# Swapping residues in an antibody Fv against a putative pterin-4-alpha-carbinolamine dehydratase

The target is a putative pterin-4-alpha-carbinolamine dehydratase from Nitrososphaerota.

Target sequence: MEGALTRRLKVEEAKRMVARIRPWRLAGRYIYRSVKTRDFAEALKLLNRIARVAEEANHHPDVELGYGYLRLRLTTHDAGGLTVRDFSLAERVERVISLWSRGLRGRRRV

Starting Fv, with heavy (HC) and light (LC) chains each numbered sequentially: VH: EVKLVESGGGLVKPGGSLKLSCAASGFTYDFDLYSWVRQTADKRLEWVASIIPPPLTFYSGSVKGRFTISRDIARNILYLQMSSLRSEDTAMYYCARDLLDIYHLAYWGQGTLVTVSA VL: DVVVTQTPLSLPVSLGDQASISCRSSQSLLDRSGQDDLEWYLQKPGQSPKLLIYKGDKRASGVPDRFSGSGSGTDFTLKISRVEAEDLGVYYCFQIQHTPFTFGGGTKLEIK

The two are predicted to dock like this:
């Protein structure tokens, strides 16, 4: 049974919500986030920070990790598409990425 | 620490309008659920409206078409625009923040009193 | 509308007693992940309501472990293992599975 606050979002609803969490992008039944990092170790360290937030939320992204990059995608599998939970987690993850990126940019200006 | 402070209550005549405000201090997320809940003199609680920033708003049947919930995210203020007020809308109006499976803390304000009387 | 029925309406106790409050929903509150969209609130005299239990059985931060929630689907119980003076007030259950979201009528926990 689909809950009132956790139902699958309509396409137009998802489009409006993703516009509020740039740089996340909507494609199909997912929202996506790609992050460039210096190397593999940095990507892994960032992922570990994201994992804490995902575990607290009991909601988890699909992850691709490689040298110099981290790619995340979110969906709600048992809803067959996007729900509010995907956007709520994406916002929290984006805060982690933003704080991490600001720390790196401050150091790298030199 | 998040604090919620309601304002804008008062005495209005039936058919009148009133806009309630709820100022939230502290860090908040855009996609947390914000709600108005009202309490009548007999202590019964009634959910009025909820918002997750656009496009998601939810209303009780008793207020749909008359009340509008909105949020100024930049200023962290929740609003309830009330129109076509009736005597049964008389209540203490609370704003509240409920967490959609991410955080387990709910915050409630102190309430603001709305009295609808001839 | 989903009707949520609380019993009893008034629950007189002595300090140190165990207390039990029932909440029954006219429709199932299970979401598709198997969690219940049922919350419990306490309103102490002169205060706004405060969250005690969410998802049927999970304690909110700072809530003593003498409070426990149980049940699933349509039948839910809040138990207080040893009532303290700070526990007095009105308890409400609240369902957020079905719009409109609805509160129970309240249970007043008071001293005999």

Every structure and outcome here is a computer prediction, with nothing measured in a lab.

## Step 1: HC F31K, HC Y103Q, LC R32Y

What is the predicted binding consequence of these swaps?

Result: Greatly reduced binding. In the parent, the best design so far, HC Phe31 nestles among target residues including Met17, Ile21 and Phe87. HC Tyr103 meets target Arg92, and LC Arg32 meets target Glu2 and Asp78. Lysine may suit the greasy Phe31 site poorly, but the variant cannot be placed reliably.

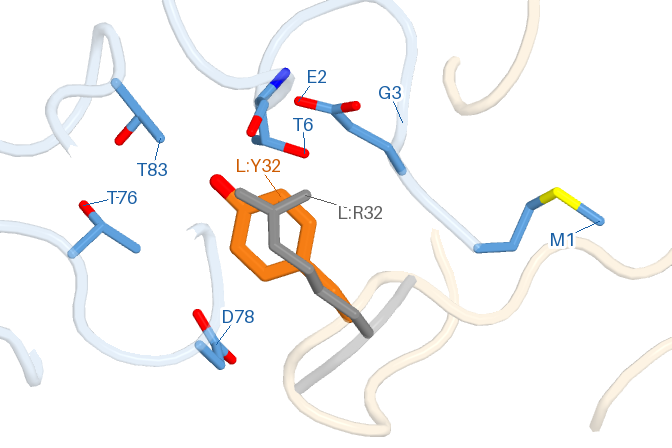
LC R32Y overlaid on the parent's pose, old side chain gray and new orange, with target residues including Glu2, Thr6 and Asp78 in blue. Dashes in these pictures mark polar contacts in a single prediction; only those that persist from model to model count as bonds in the text.

## Step 2: HC Y29E, LC S33W

If we introduce HC Y29E and LC S33W, should we expect improvement?

Result: No, expect a steep decline. HC Tyr29 lies against target Glu91, Arg92 and Arg95, while LC Ser33 grazes target Asp78. The new contacts are uncertain, so neither swap can be singled out.

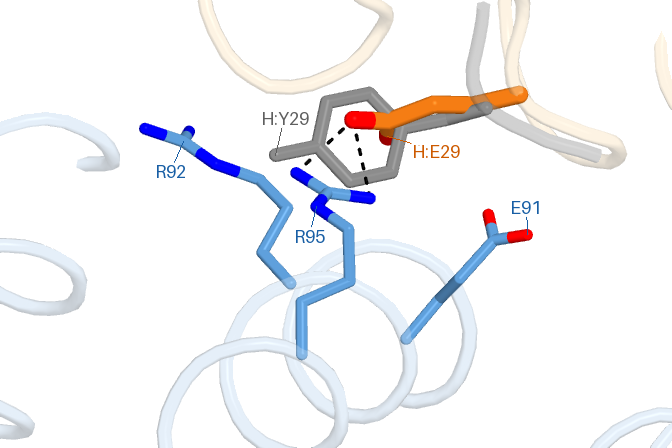
HC Y29E with target Glu91, Arg92 and Arg95.

## Step 3: HC F31Y, HC F58L, HC L100Y

In what direction, if any, do these swaps move predicted binding?

Result: Sharply downward. HC Phe58 and Leu100 both touch target Leu5 in the parent. Resizing them while adding a hydroxyl to HC Phe31 may disturb nonpolar packing, though no dependable pose shows this.

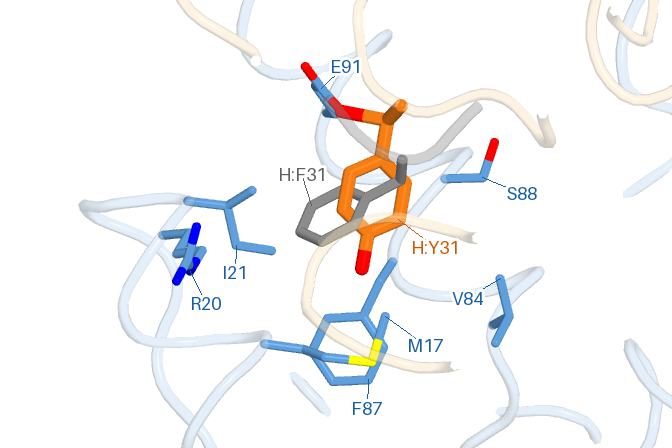
HC F31Y with target Met17, Ile21 and Phe87.

## Step 4: HC F31G, HC I102R, LC I96L

Does this combination tend to improve or spoil modelled binding?

Result: It spoils it badly, leaving the pose unresolved. HC Ile102 only brushes the target and LC Ile96 has no lasting contact, so losing the well-packed HC Phe31 ring is a plausible but unproven cause.

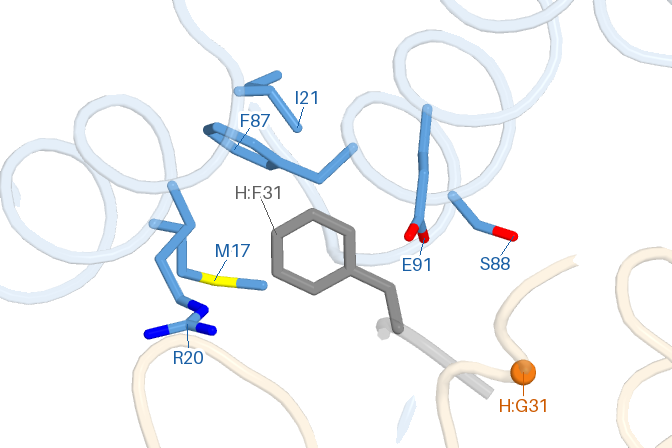
HC F31G overlaid on the parent's pose, with target Met17, Ile21 and Phe87.

## Step 5: HC P55V, HC L100P, HC D101N

Do these swaps make a weaker predicted binder?

Result: Not weaker; much stronger, in fact, and this becomes the parent. HC Val55 keeps proline's contact with target Arg16 and adds Glu13 and Met17. In CDR-H3, HC Pro100 rests on target Arg92, whereas leucine touches Leu5. HC Asn101 replaces an unengaged aspartate, touching target Ala57 and hydrogen bonding to Ser88.

Proline may stiffen the loop and position the amide, but the swaps share the credit. Neighbours also adjust: HC Tyr103 moves from target Arg92 to Val84, and HC Leu56 leaves target Glu13 and Met17.

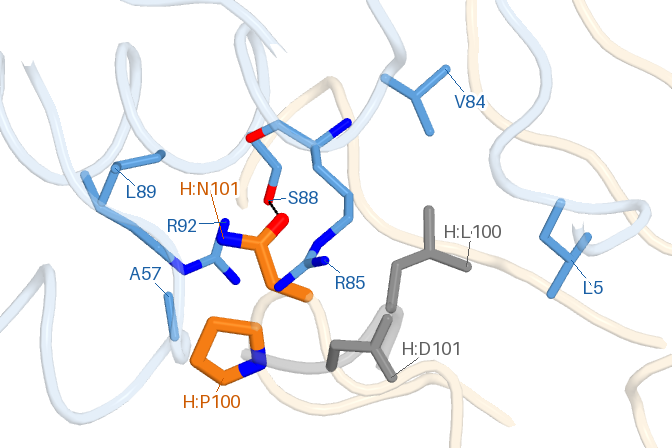
HC D101N and L100P with target Leu5, Ala57, Ser88 and Arg92.

## Step 6: HC F31Y, HC F58T, LC F101D

How would you summarise this variant's predicted binding?

Result: Greatly reduced. The parent's HC Phe58 and LC Phe101 both cover target Leu5. Small polar replacements probably serve that leucine poorly, and HC Tyr31 again brings a hydroxyl to a greasy site. No trustworthy pose is available to check either idea.

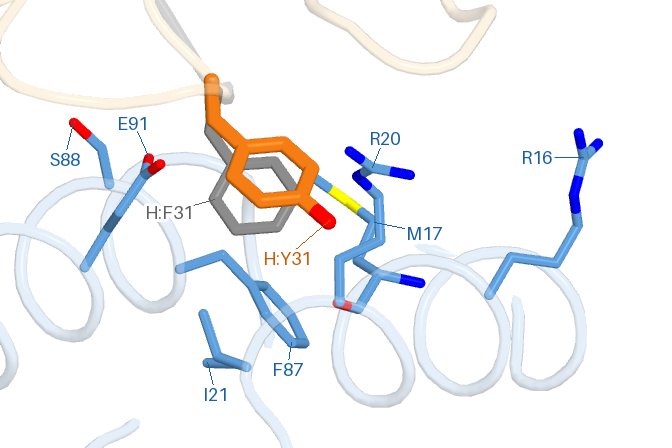
HC F31Y overlaid on the parent's pose, with target Met17, Arg20 and Phe87.

## Step 7: HC L56G, LC F101M

Should we expect HC L56G with LC F101M to improve the binder?

Result: No, expect a large decline. HC Gly56 loses leucine's contact with target Val84, and LC Met101 touches target Met1 instead of Ala4 and Leu5. The binder shifts, and HC Phe31 loses target Ile21, suggesting that the replaced side chains help seat the Fv.

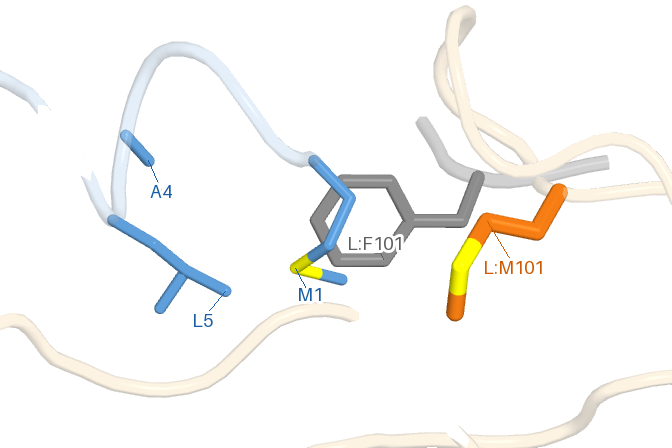
LC F101M with target Met1, Ala4 and Leu5.

## Step 8: HC F58K, LC L30I, LC F101W

Which way, if any, does computed binding move with these swaps?

Result: Far downward. LC Leu30 only skims target Met1, but the other swaps put charge and bulk where two phenylalanines meet target Leu5. That may disrupt the fit, although the variant's placement is uncertain.

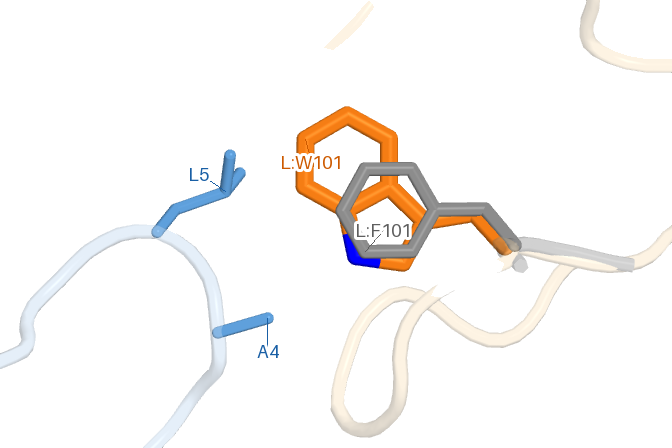
LC F101W overlaid on the parent's pose, with target Ala4 and Leu5.

## Step 9: HC F58W, LC S33R

Do HC F58W and LC S33R tend to improve or spoil predicted binding?

Result: They improve it, and both are carried forward. Where serine hardly reaches target Asp78, LC Arg33 forms a salt bridge, despite the like charge of target Arg85 nearby. HC Trp58 keeps the contact with target Leu5 using a broader ring. Either swap or both could supply the gain.

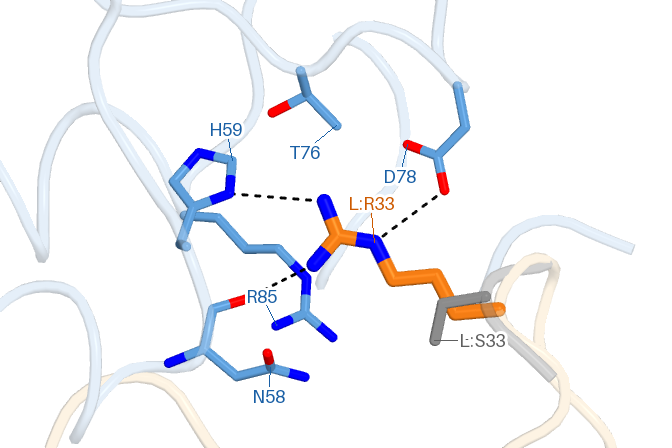
LC S33R with target His59, Asp78 and Arg85.

## Step 10: HC D30N, HC D98S, LC H98Y

Is this variant predicted to be a weaker binder?

Result: Not weaker, just about equivalent, so the parent stays. HC Asn30 trades a salt bridge with target Arg20 for hydrogen bonds to Arg20 and Glu91. Removing a negative charge beside that glutamate may offset the loss. The other two positions make little or no contact before or after.

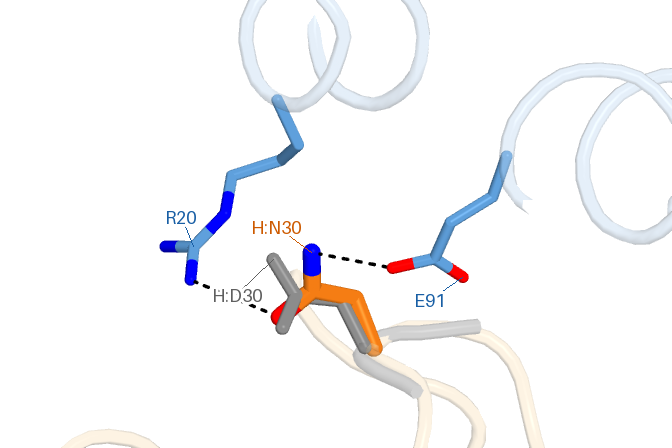
HC D30N with target Arg20 and Glu91.

## Step 11: HC I52Y, LC R33Y, LC Q97W

What do these swaps mean for modelled binding?

Result: Reduced binding. HC Tyr52 adds hydrogen bonds to target Val84 and Ser88, and LC Trp97 trades a hydrogen bond to target Met1 for packing along the N-terminus. LC Tyr33 still touches target Asp78 but loses the salt bridge, which the added contacts may fail to repay.

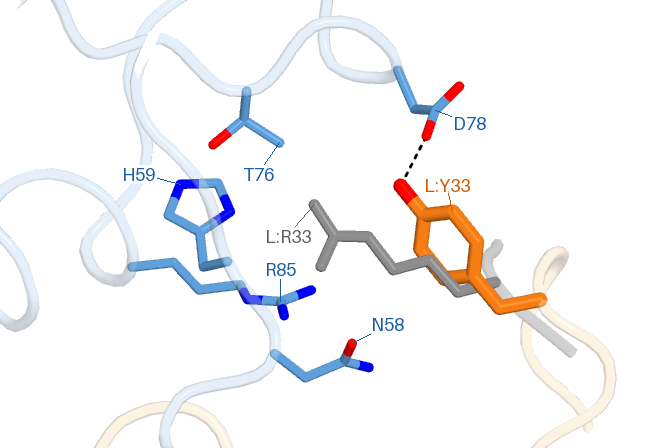
LC R33Y with target His59, Asp78 and Arg85.

## Step 12: HC D30S, HC N101D, LC R32S

If we make these swaps, should we expect a better binder?

Result: No, expect a decline. HC Ser30 gives up the salt bridge to target Arg20, and LC Ser32 lacks arginine's contacts with target Glu2 and Asp78. HC Asp101 gains a bridge to target Arg92, but HC Asp32 loses its own, so the new pairing may add little.

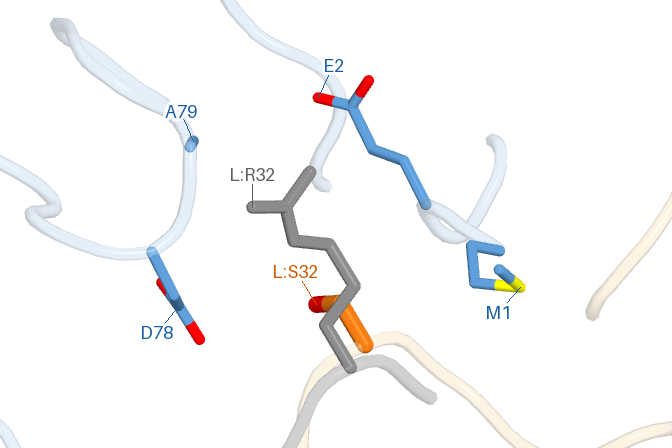
LC R32S with target Met1, Glu2 and Asp78.

## Step 13: HC F27R, HC Y29I

In what direction, if any, do HC F27R and Y29I move predicted binding?

Result: Steeply downward. HC Arg27 still lies against target Arg95 but probably repels it. HC Ile29 retains only target Glu91 from tyrosine's contacts, and the salt bridge between HC Asp32 and target Arg92 disappears.

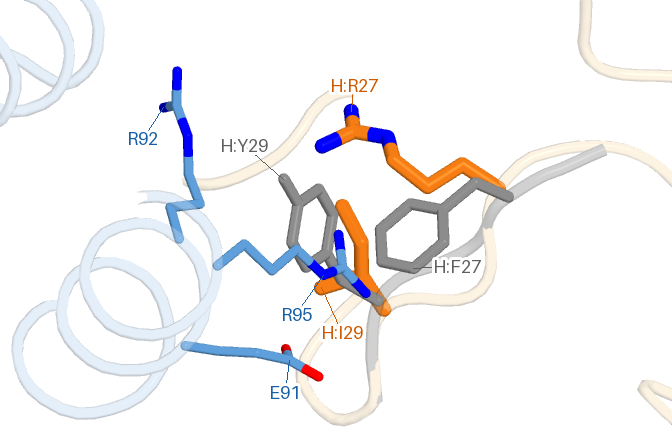
HC Y29I and F27R with target Glu91, Arg92 and Arg95.

## Step 14: HC Y29E, HC D30S, HC D32L

Do these CDR-H1 swaps improve or spoil computed binding?

Result: They seem to do neither, and the parent stays. The salt bridges to target Arg20 and Arg92 vanish, along with most of HC Tyr29's packing. The contacts do not explain this tolerance, but it shows that a design with HC Y29E need not fare as step 2 does.

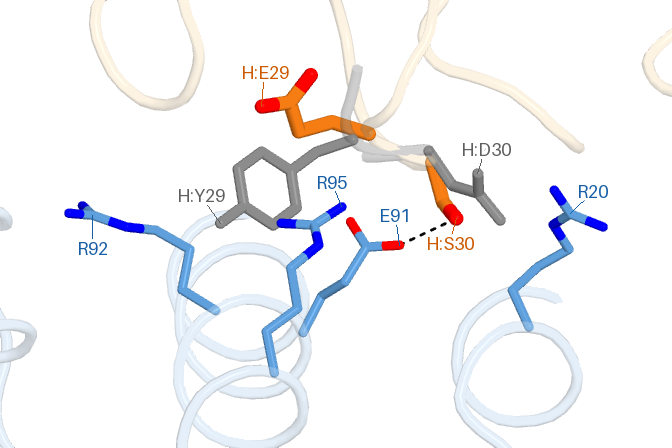
HC Y29E and D30S with target Arg20, Glu91, Arg92 and Arg95.

## Step 15: HC Y29L, HC F31W, LC R32T

Does this combination weaken the binder in the prediction?

Result: Yes, it is far weaker, with no credible pose. Tryptophan may crowd the HC Phe31 site between target Met17 and Phe87. However, the HC Tyr29 ring and LC Arg32 charge go too, so the cause stays open.

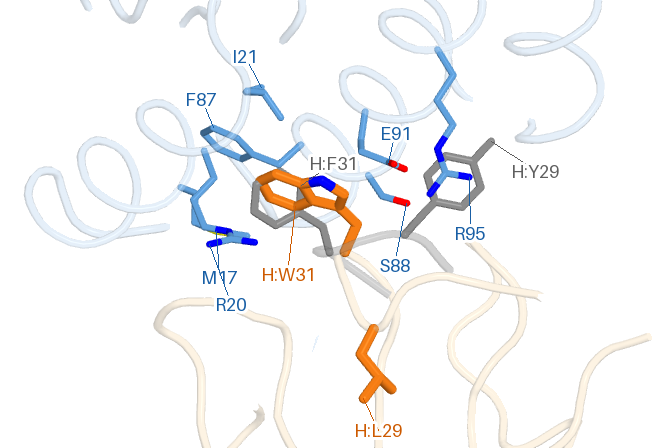
HC F31W and Y29L with target Met17, Phe87, Glu91 and Arg95.

## Step 16: HC F27W, HC F31M, HC W58F

What is the expected effect of these swaps on binding?

Result: Reduced binding. HC Met31 keeps most of phenylalanine's contacts but misses target Ile21. HC Trp27 still meets target Arg95, and HC Phe58 still meets target Leu5. Looser packing at HC 31 or 58 may be responsible.

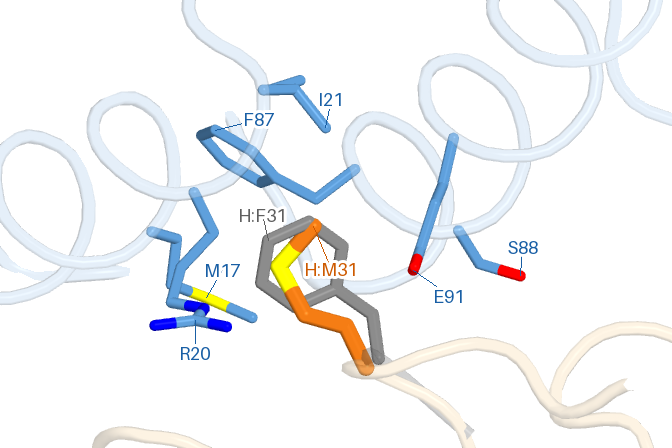
HC F31M with target Met17, Ile21 and Phe87.

## The final design and what this target wants

The best design comes from step 9 and carries HC P55V, F58W, L100P and D101N with LC S33R. It is predicted to bind far better than the start, with moderate confidence in its interface.

Final sequence: VH: EVKLVESGGGLVKPGGSLKLSCAASGFTYDFDLYSWVRQTADKRLEWVASIIPPVLTWYSGSVKGRFTISRDIARNILYLQMSSLRSEDTAMYYCARDLPNIYHLAYWGQGTLVTVSA VL: DVVVTQTPLSLPVSLGDQASISCRSSQSLLDRRGQDDLEWYLQKPGQSPKLLIYKGDKRASGVPDRFSGSGSGTDFTLKISRVEAEDLGVYYCFQIQHTPFTFGGGTKLEIK

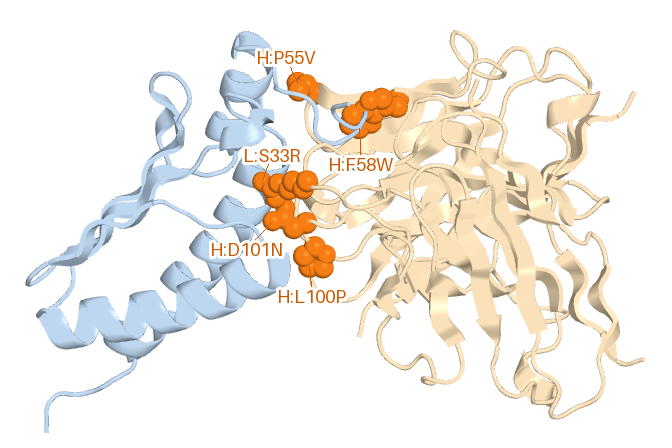
The final complex, target pale blue and binder pale orange, with side chains that differ from the start as orange spheres.

The predictions favor hydrophobic packing at two sites. One is phenylalanine at HC 31, against target Met17, Ile21 and Phe87. Every variant replacing it fares worse, though always with other swaps present, and only methionine retains a reliable pose. The other is aromatic cover for target Leu5, from HC Trp58 and LC Phe101.

Around these sites, the predictions favor HC Val55, Pro100 and Asn101 as a set against the target's helices, and arginines at LC 32 and 33 near acidic target Asp78. HC 29, 30 and 32 look more forgiving, since their salt bridges and much of their packing can go without a clear cost.

Judging from combined swaps, the predictions argue against charged or tiny residues at the hydrophobic sites, and against positive charge at HC 27 beside target Arg95. Extra hydrogen bonds do not guarantee a better design.